Replacements in a minibinder against archaeal ribosomal protein uL13

The target was the archaeal large ribosomal subunit protein uL13: MGKIVYDGEGAVFGRLASVVAKDLLKGNEVDVLNCEKIIISGDKKLLAVKILAKREMGSGGSMKGPKYPRVADKLVKRMIRGMLPRDRAKGRDAFRELKVYVGGENKDAVKLNHRKPMKFASVAEIVRLLK

The starting design was an 89-residue minibinder: MEELSEEERKRLRERILREFEREMEEEERILEKLRGMEEYEMDVRLFKEAKIAYQNFKDNPDLPVESLESLYRIFREYVRERAERERRQ

A model of the two together, with the target as the first chain:
Amino acid sequence: MGKIVYDGEGAVFGRLASVVAKDLLKGNEVDVLNCEKIIISGDKKLLAVKILAKREMGSGGSMKGPKYPRVADKLVKRMIRGMLPRDRAKGRDAFRELKVYVGGENKDAVKLNHRKPMKFASVAEIVRLLK
Amino acid sequence: MEELSEEERKRLRERILREFEREMEEEERILEKLRGMEEYEMDVRLFKEAKIAYQNFKDNPDLPVESLESLYRIFREYVRERAERERRQ
């Protein structure tokens, strides 16, 4: 299979995550750049509180990152993880092939450039609230 | 970077949980009186999710206290903004 690189700038999370999950389940490696610039539909405070409401830390401190850049990438990776069938080896194997980065440039990266919803917040804005 | 000691984290967690619980009880009483007001449904959504998040931190002491601090700060900001909206109506 191949490797696909997405540029998170200009992307709406739900639509980006759907295509990323599809690609991963087909056996591709997927990189997501500029994850801090991905936007998520909804109210900023509610989105942050929903993240904190999940039992993300109940299985240990795996989401406990040392610094801001790694929190944004871990957050996006965690959210995409939730779209994969973790009860199956295919979903677990697919998740291993996902790499998410803060920043980054790749001239060949896929740019999705979605239409922005009426209410939205960037991953960066949400991470800032979580600090 | 300085980090809090284990004992300092426990004391901070206990203080935040205690204060947060009192503030949620007051906010719940206020929201019951605001049914039908502007933004009520969004306020109830946020309160409900904050309560779920609070319970998660209360039930799981291994979770980072910094995340609990963030949750509490977001909740207090919501209360402040809701109170300001109520005052304007």

All structures and outcomes here are model predictions, and none was checked by experiment.

The binder met the target with its second and third helices. Binder Leu46, Glu49, Ile52, Ala53, Phe57 and Leu71 lay along the target helix running from Lys45 to Ala53. Binder Ser70 and Arg73 hydrogen-bonded to the backbone of the target's C-terminal residues, and binder Glu77 and Glu81 paired with target Lys45. This was the first working design.

The first mutant was E49D/E81K. Binder Glu49 had rested against target Leu46 and Lys50, and binder Glu81 had formed a salt bridge with target Lys45. Predicted affinity was far lower, and no reliable binding mode emerged. Aspartate may have been too short, and the new lysine may have repelled target Lys45.

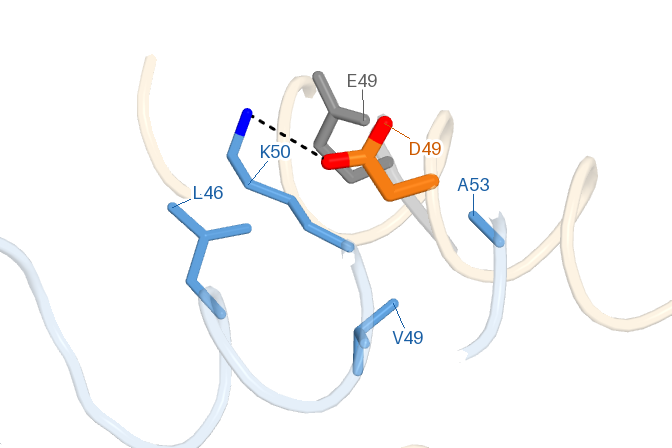
E49D beside target Leu46, Val49, Lys50 and Ala53, with the old side chain gray, the new one orange and target residues blue. Throughout, dashed lines are the polar contacts of just the one model drawn; the text counts only contacts that most of the models share.

R45I/E49F replaced binder Arg45, which grazed target Leu46, together with its helix 2 neighbor Glu49. The modelled interface deteriorated sharply, leaving the binder's position uncertain. An aromatic ring probably suited the surroundings of target Lys50 less well than a flexible acid.

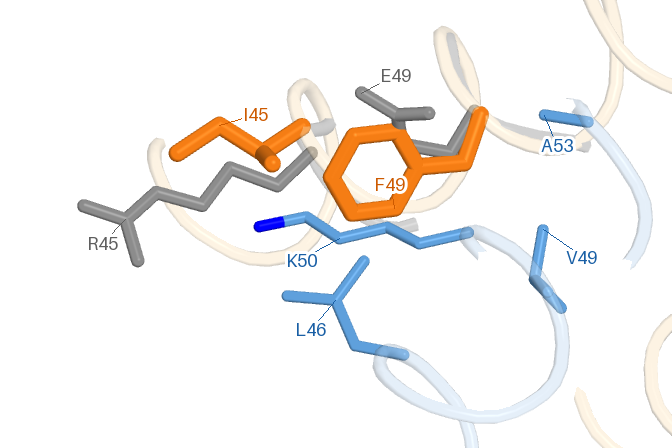
R45I/E49F overlaid on the working design's pose, near target Leu46 and Lys50.

In N56A/L63F/R73W, the binder gave up Asn56, which lay against target Arg55, the loop residue Leu63, which brushed target Met57 and Gly58, and Arg73, which bonded to the backbone of target Leu129 and Lys131. This mutant was expected to be a much weaker binder. It had no dependable placement, perhaps because tryptophan could not reproduce arginine's hydrogen bonds.

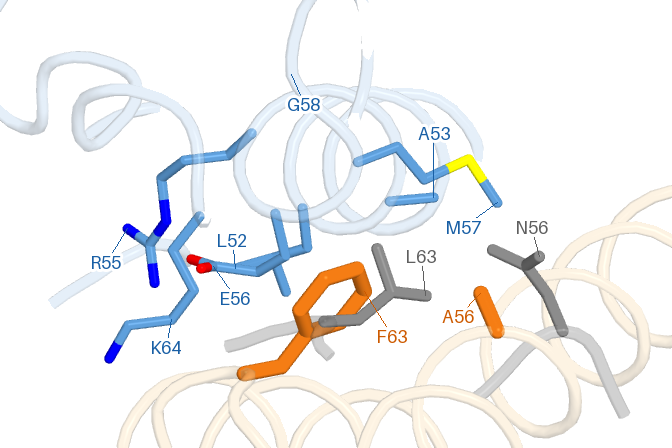
N56A and L63F near target Arg55, Met57 and Gly58.

R45N/E66Q changed binder Arg45, at the edge of target Leu46, and binder Glu66, which had no lasting partner on the target. Predicted affinity was essentially unchanged. The new side chains stayed just as peripheral, and the working design was retained.

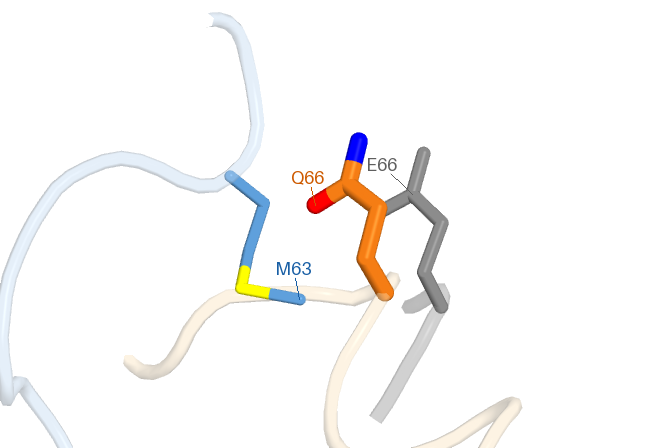
E66Q near target Met63.

I52Q/N56D/R73D altered binder Ile52, against target Ala53, binder Asn56, against target Arg55, and binder Arg73 at the target's tail. The modelled interaction got weaker. Binder Gln52 and Asp73 made no persistent contact, Asp56 lay against target Met57, and the two chains' Leu46 residues parted. Losing both nonpolar contact and backbone hydrogen bonds was a likely cause.

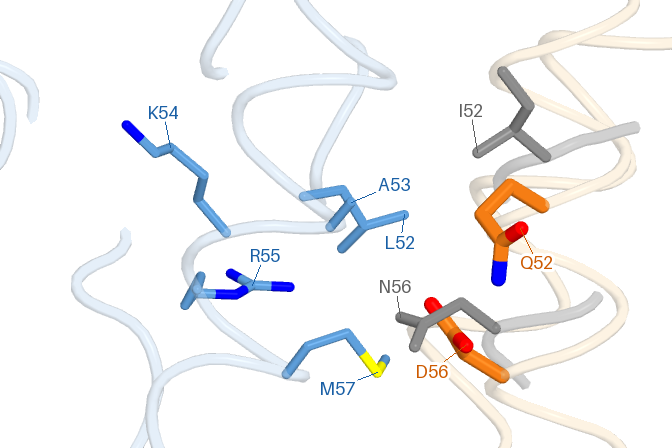
I52Q and N56D near target Ala53, Arg55 and Met57.

Next came L46R/P64L/E77K. Binder Leu46 had covered target Lys45 and Leu46, Pro64 had skimmed target Met57, and Glu77 had paired with target Lys45. The replacements were predicted to diminish binding greatly, and the complex could not be modelled with confidence. Two new positive charges beside target Lys45 plausibly caused repulsion.

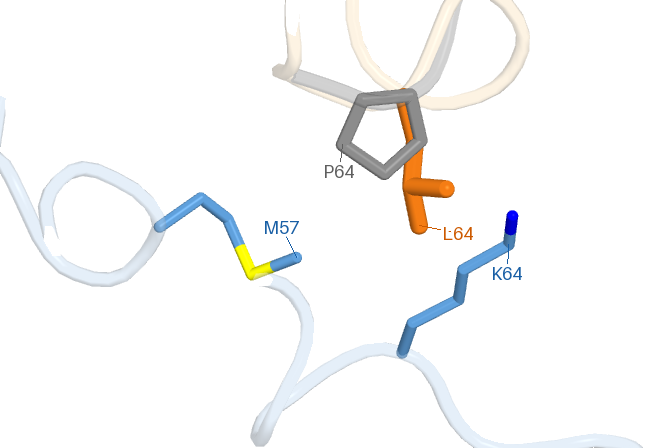
P64L overlaid on the working design's pose, near target Met57 and Lys64.

A53R/R73G replaced binder Ala53, which faced target Ala53, and again the tail-binding Arg73. The modelled interface deteriorated badly. Binder Arg53 reached target Val49 and Ala53 and formed a salt bridge with target Glu56, which also drew in binder Asn56 and Phe57, but Gly73 held nothing. The added contacts apparently could not offset crowding between the helices, the lost tail bonds, or glycine's poor helix propensity.

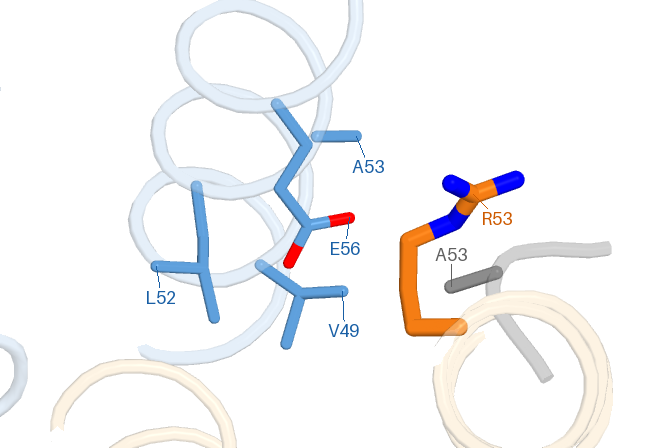
A53R among target Val49, Leu52, Ala53 and Glu56.

L46F/N60R/D62E changed binder Leu46, over target Lys45 and Leu46, and two binder loop residues, Asn60 and Asp62, that had no regular contacts. The modelled interaction got stronger. Binder Phe46 lay against target Lys45 and Val49, Arg60 bonded to the backbone of target Arg55, and Glu62 stayed free. Binder Asn56 also gained a bond to the backbone of target Leu52, and binder Tyr78 met target Lys45. The broader ring and the arginine's reach may both have helped. This mutant became the working design.

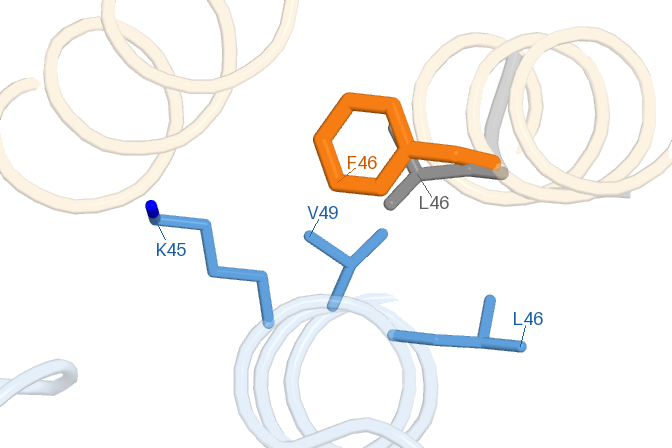
L46F beside target Lys45, Leu46 and Val49.

R45M/E49D revisited binder Arg45, still marginal to target Leu46, and binder Glu49, against target Leu46 and Lys50. Predicted affinity was much lower, with no trustworthy arrangement of the chains. Every mutant lacking Glu49 had now fared this way, suggesting that its length and charge mattered, although it was never replaced alone.

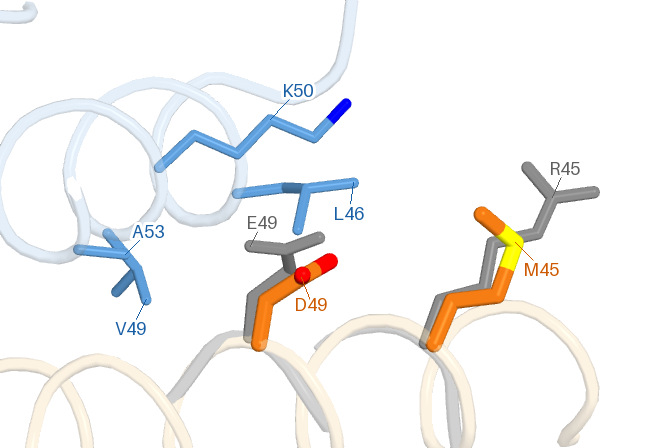
R45M/E49D overlaid on the working design's pose, near target Leu46 and Lys50.

R45M/A53F/N56Q combined the same replacement at binder position 45 with changes to binder Ala53, against target Leu52 and Ala53, and binder Asn56, bonded to the backbone of target Leu52. A far weaker binder was expected. The binder shifted: its Phe53 extended to target Glu56 and its Gln56 lay against target Met57. Despite new contacts elsewhere, binder Ile52, Phe57 and Ile74 lost nonpolar partners. The bulky ring probably forced the helices out of register.

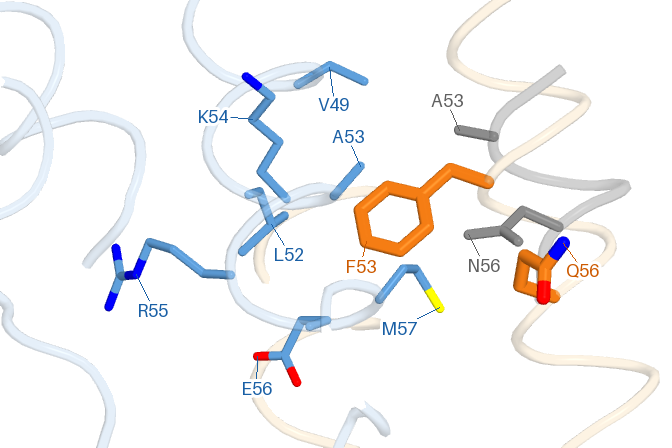
A53F and N56Q near target Leu52, Ala53, Glu56 and Met57.

A53S/R73K/E81A touched three separate binder contacts: Ala53 with the target helix, Arg73 with the target's tail, and Glu81 with target Lys45. The modelled interaction got much weaker, and no convincing complex was obtained. Serine's polarity, lysine's more limited hydrogen bonding and the missing acid could each have contributed.

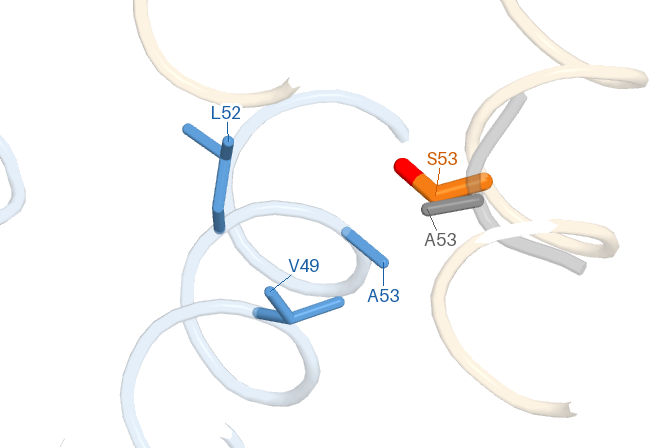
A53S facing target Val49, Leu52 and Ala53.

R9S/R45E replaced binder Arg9, in helix 1 with no stable target contact, and binder Arg45, at the fringe of target Leu46. The pair was predicted to boost binding. Binder Glu45 settled against target Leu46 and formed a salt bridge with target Lys50, while Ser9 remained out of contact. Binder Met42 met target Asp43, binder Asn56 moved its backbone bond to target Ala53, and binder Phe57 left target Leu52. The charge reversal beside a target lysine was the likelier cause, though it was not isolated. Both replacements entered the working design.

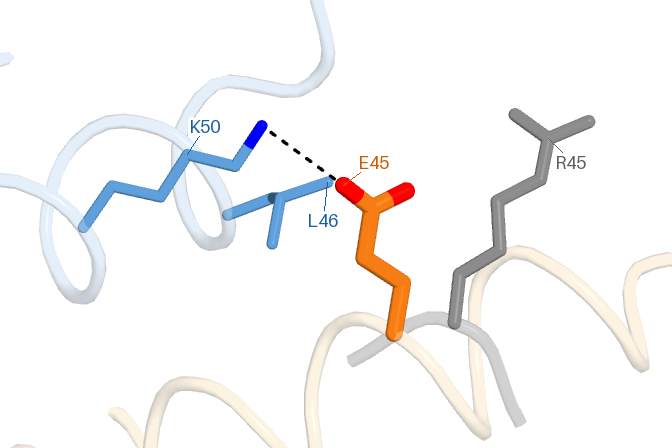
R45E beside target Leu46 and Lys50.

In E39G/M42L/S70A, the old binder residues were Glu39, glancing off target Lys119, Met42, against target Asp43, and Ser70, bonded to the backbone of target Leu130 and Lys131. Predicted affinity stayed level, so the mutant was not adopted. Binder Leu42 kept its partner and Ala70 still touched target Leu130, while Gly39 and Tyr78 lost contact. The serine's hydrogen bonds appeared dispensable in this setting.

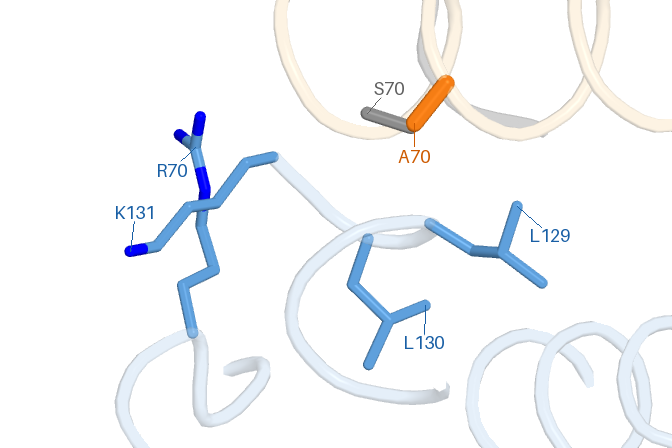
S70A near target Arg70, Leu129, Leu130 and Lys131.

M42L/Y54M again replaced binder Met42, next to target Asp43, along with binder Tyr54, which did not engage the target. The modelled interface was about as good as before. Binder Leu42 additionally reached target Leu46, binder Glu62 met target Pro66, and Met54 stayed unengaged. These contacts seemed to add little, and the working design stood.

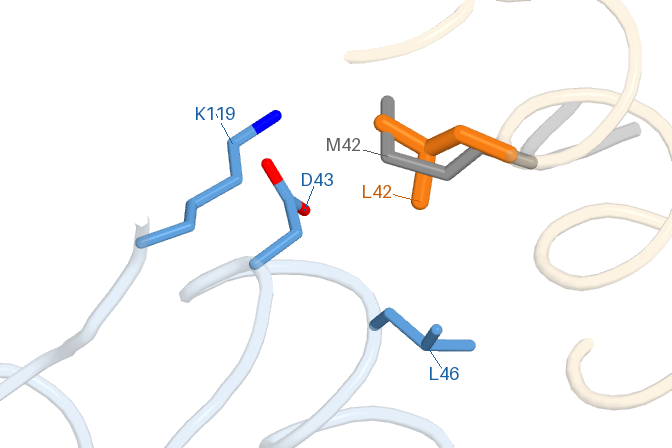
M42L near target Asp43, Leu46 and Lys119.

E77S/Y78R/E81R changed the binder's helix 3 residues around target Lys45, which Glu77 by now only brushed, Tyr78 leaned against and Glu81 held in a salt bridge. Predicted affinity was lower. Binder Ser77 hydrogen-bonded to that lysine and Arg78 paired with target Asp43, but Arg81 put a positive charge close to the lysine. Repulsion in place of attraction probably outweighed the gains.

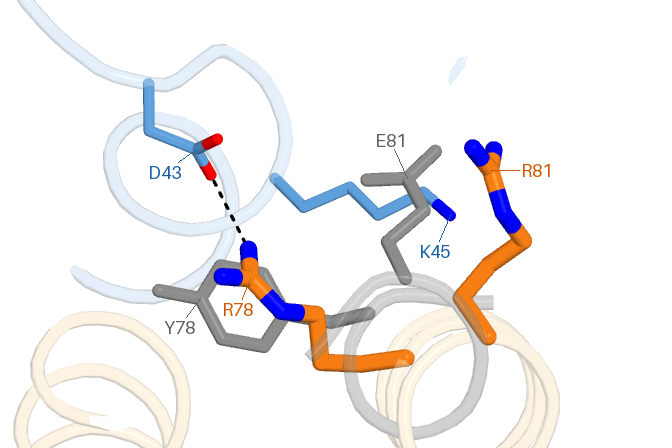
Y78R and E81R near target Asp43 and Lys45.

F57L/R73Y replaced binder Phe57, now against target Tyr68, and binder Arg73, still bonded to the target's tail. The modelled interface deteriorated severely. Binder Leu57 touched target Glu56 instead, and Tyr73 found no steady partner. The lost tail bonds fit the other results at position 73, but the lost aromatic contact may also have counted.

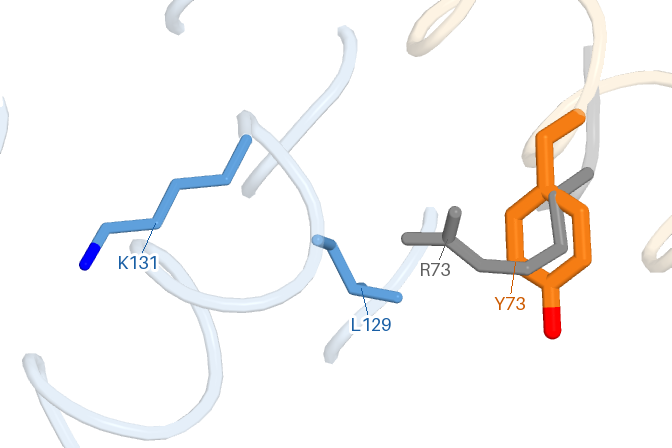
R73Y near target Leu129 and Lys131.

N56Q/E66V/L71F changed binder Asn56, bonded to the backbone of target Ala53, binder Glu66, just within reach of target Arg70, and binder Leu71, against target Val49 and Leu52. This was predicted to diminish binding drastically, and the binder's placement became unreliable. Phenylalanine may have overfilled the space, and glutamine may have been too long for the backbone bond.

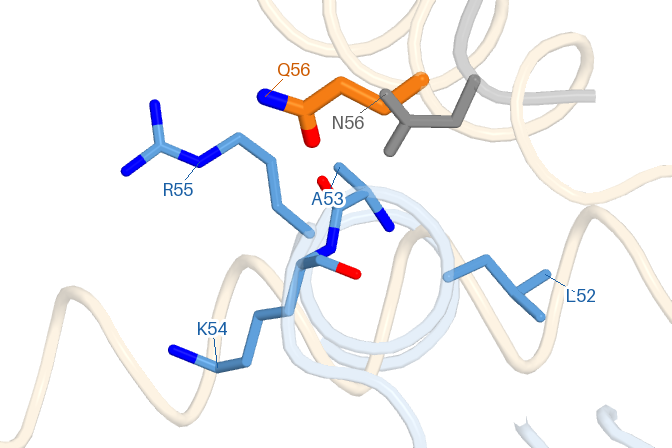
N56Q overlaid on the working design's pose, near target Leu52, Ala53, Lys54 and Arg55.

The best design overall carried R9S/R45E/L46F/N60R/D62E. Its interface was modelled confidently, and its predicted affinity was far higher than that of the starting design.

Its sequence was: MEELSEEESKRLRERILREFEREMEEEERILEKLRGMEEYEMDVEFFKEAKIAYQNFKDRPELPVESLESLYRIFREYVRERAERERRQ

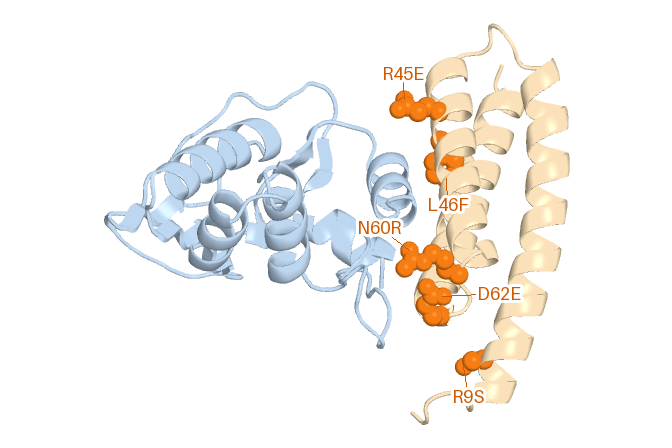
The final complex, with the target pale blue, the binder pale orange and side chains that differ from the start as orange spheres.

For this target, the predictions favor a nonpolar core against the helix bearing Val49, Leu52 and Ala53, supplied by binder Phe46, Ile52, a small Ala53, Leu71 and Ile74, with binder Phe57 against target Tyr68. They favor acids around that core: binder Glu45 and Glu49 toward target Lys50, and binder Glu81 toward target Lys45. They also favor hydrogen bonds to the target backbone, from binder Asn56 and Arg60 near the end of that helix and from binder Arg73 at the tail. Binder positions 42 and 70 appeared more forgiving.

The predictions argue against positive charge near target Lys45, bulk at binder positions 53 and 71, and giving up binder Glu49, Asn56 or Arg73. Because every mutant combined replacements, these preferences are inferences from patterns across mutants.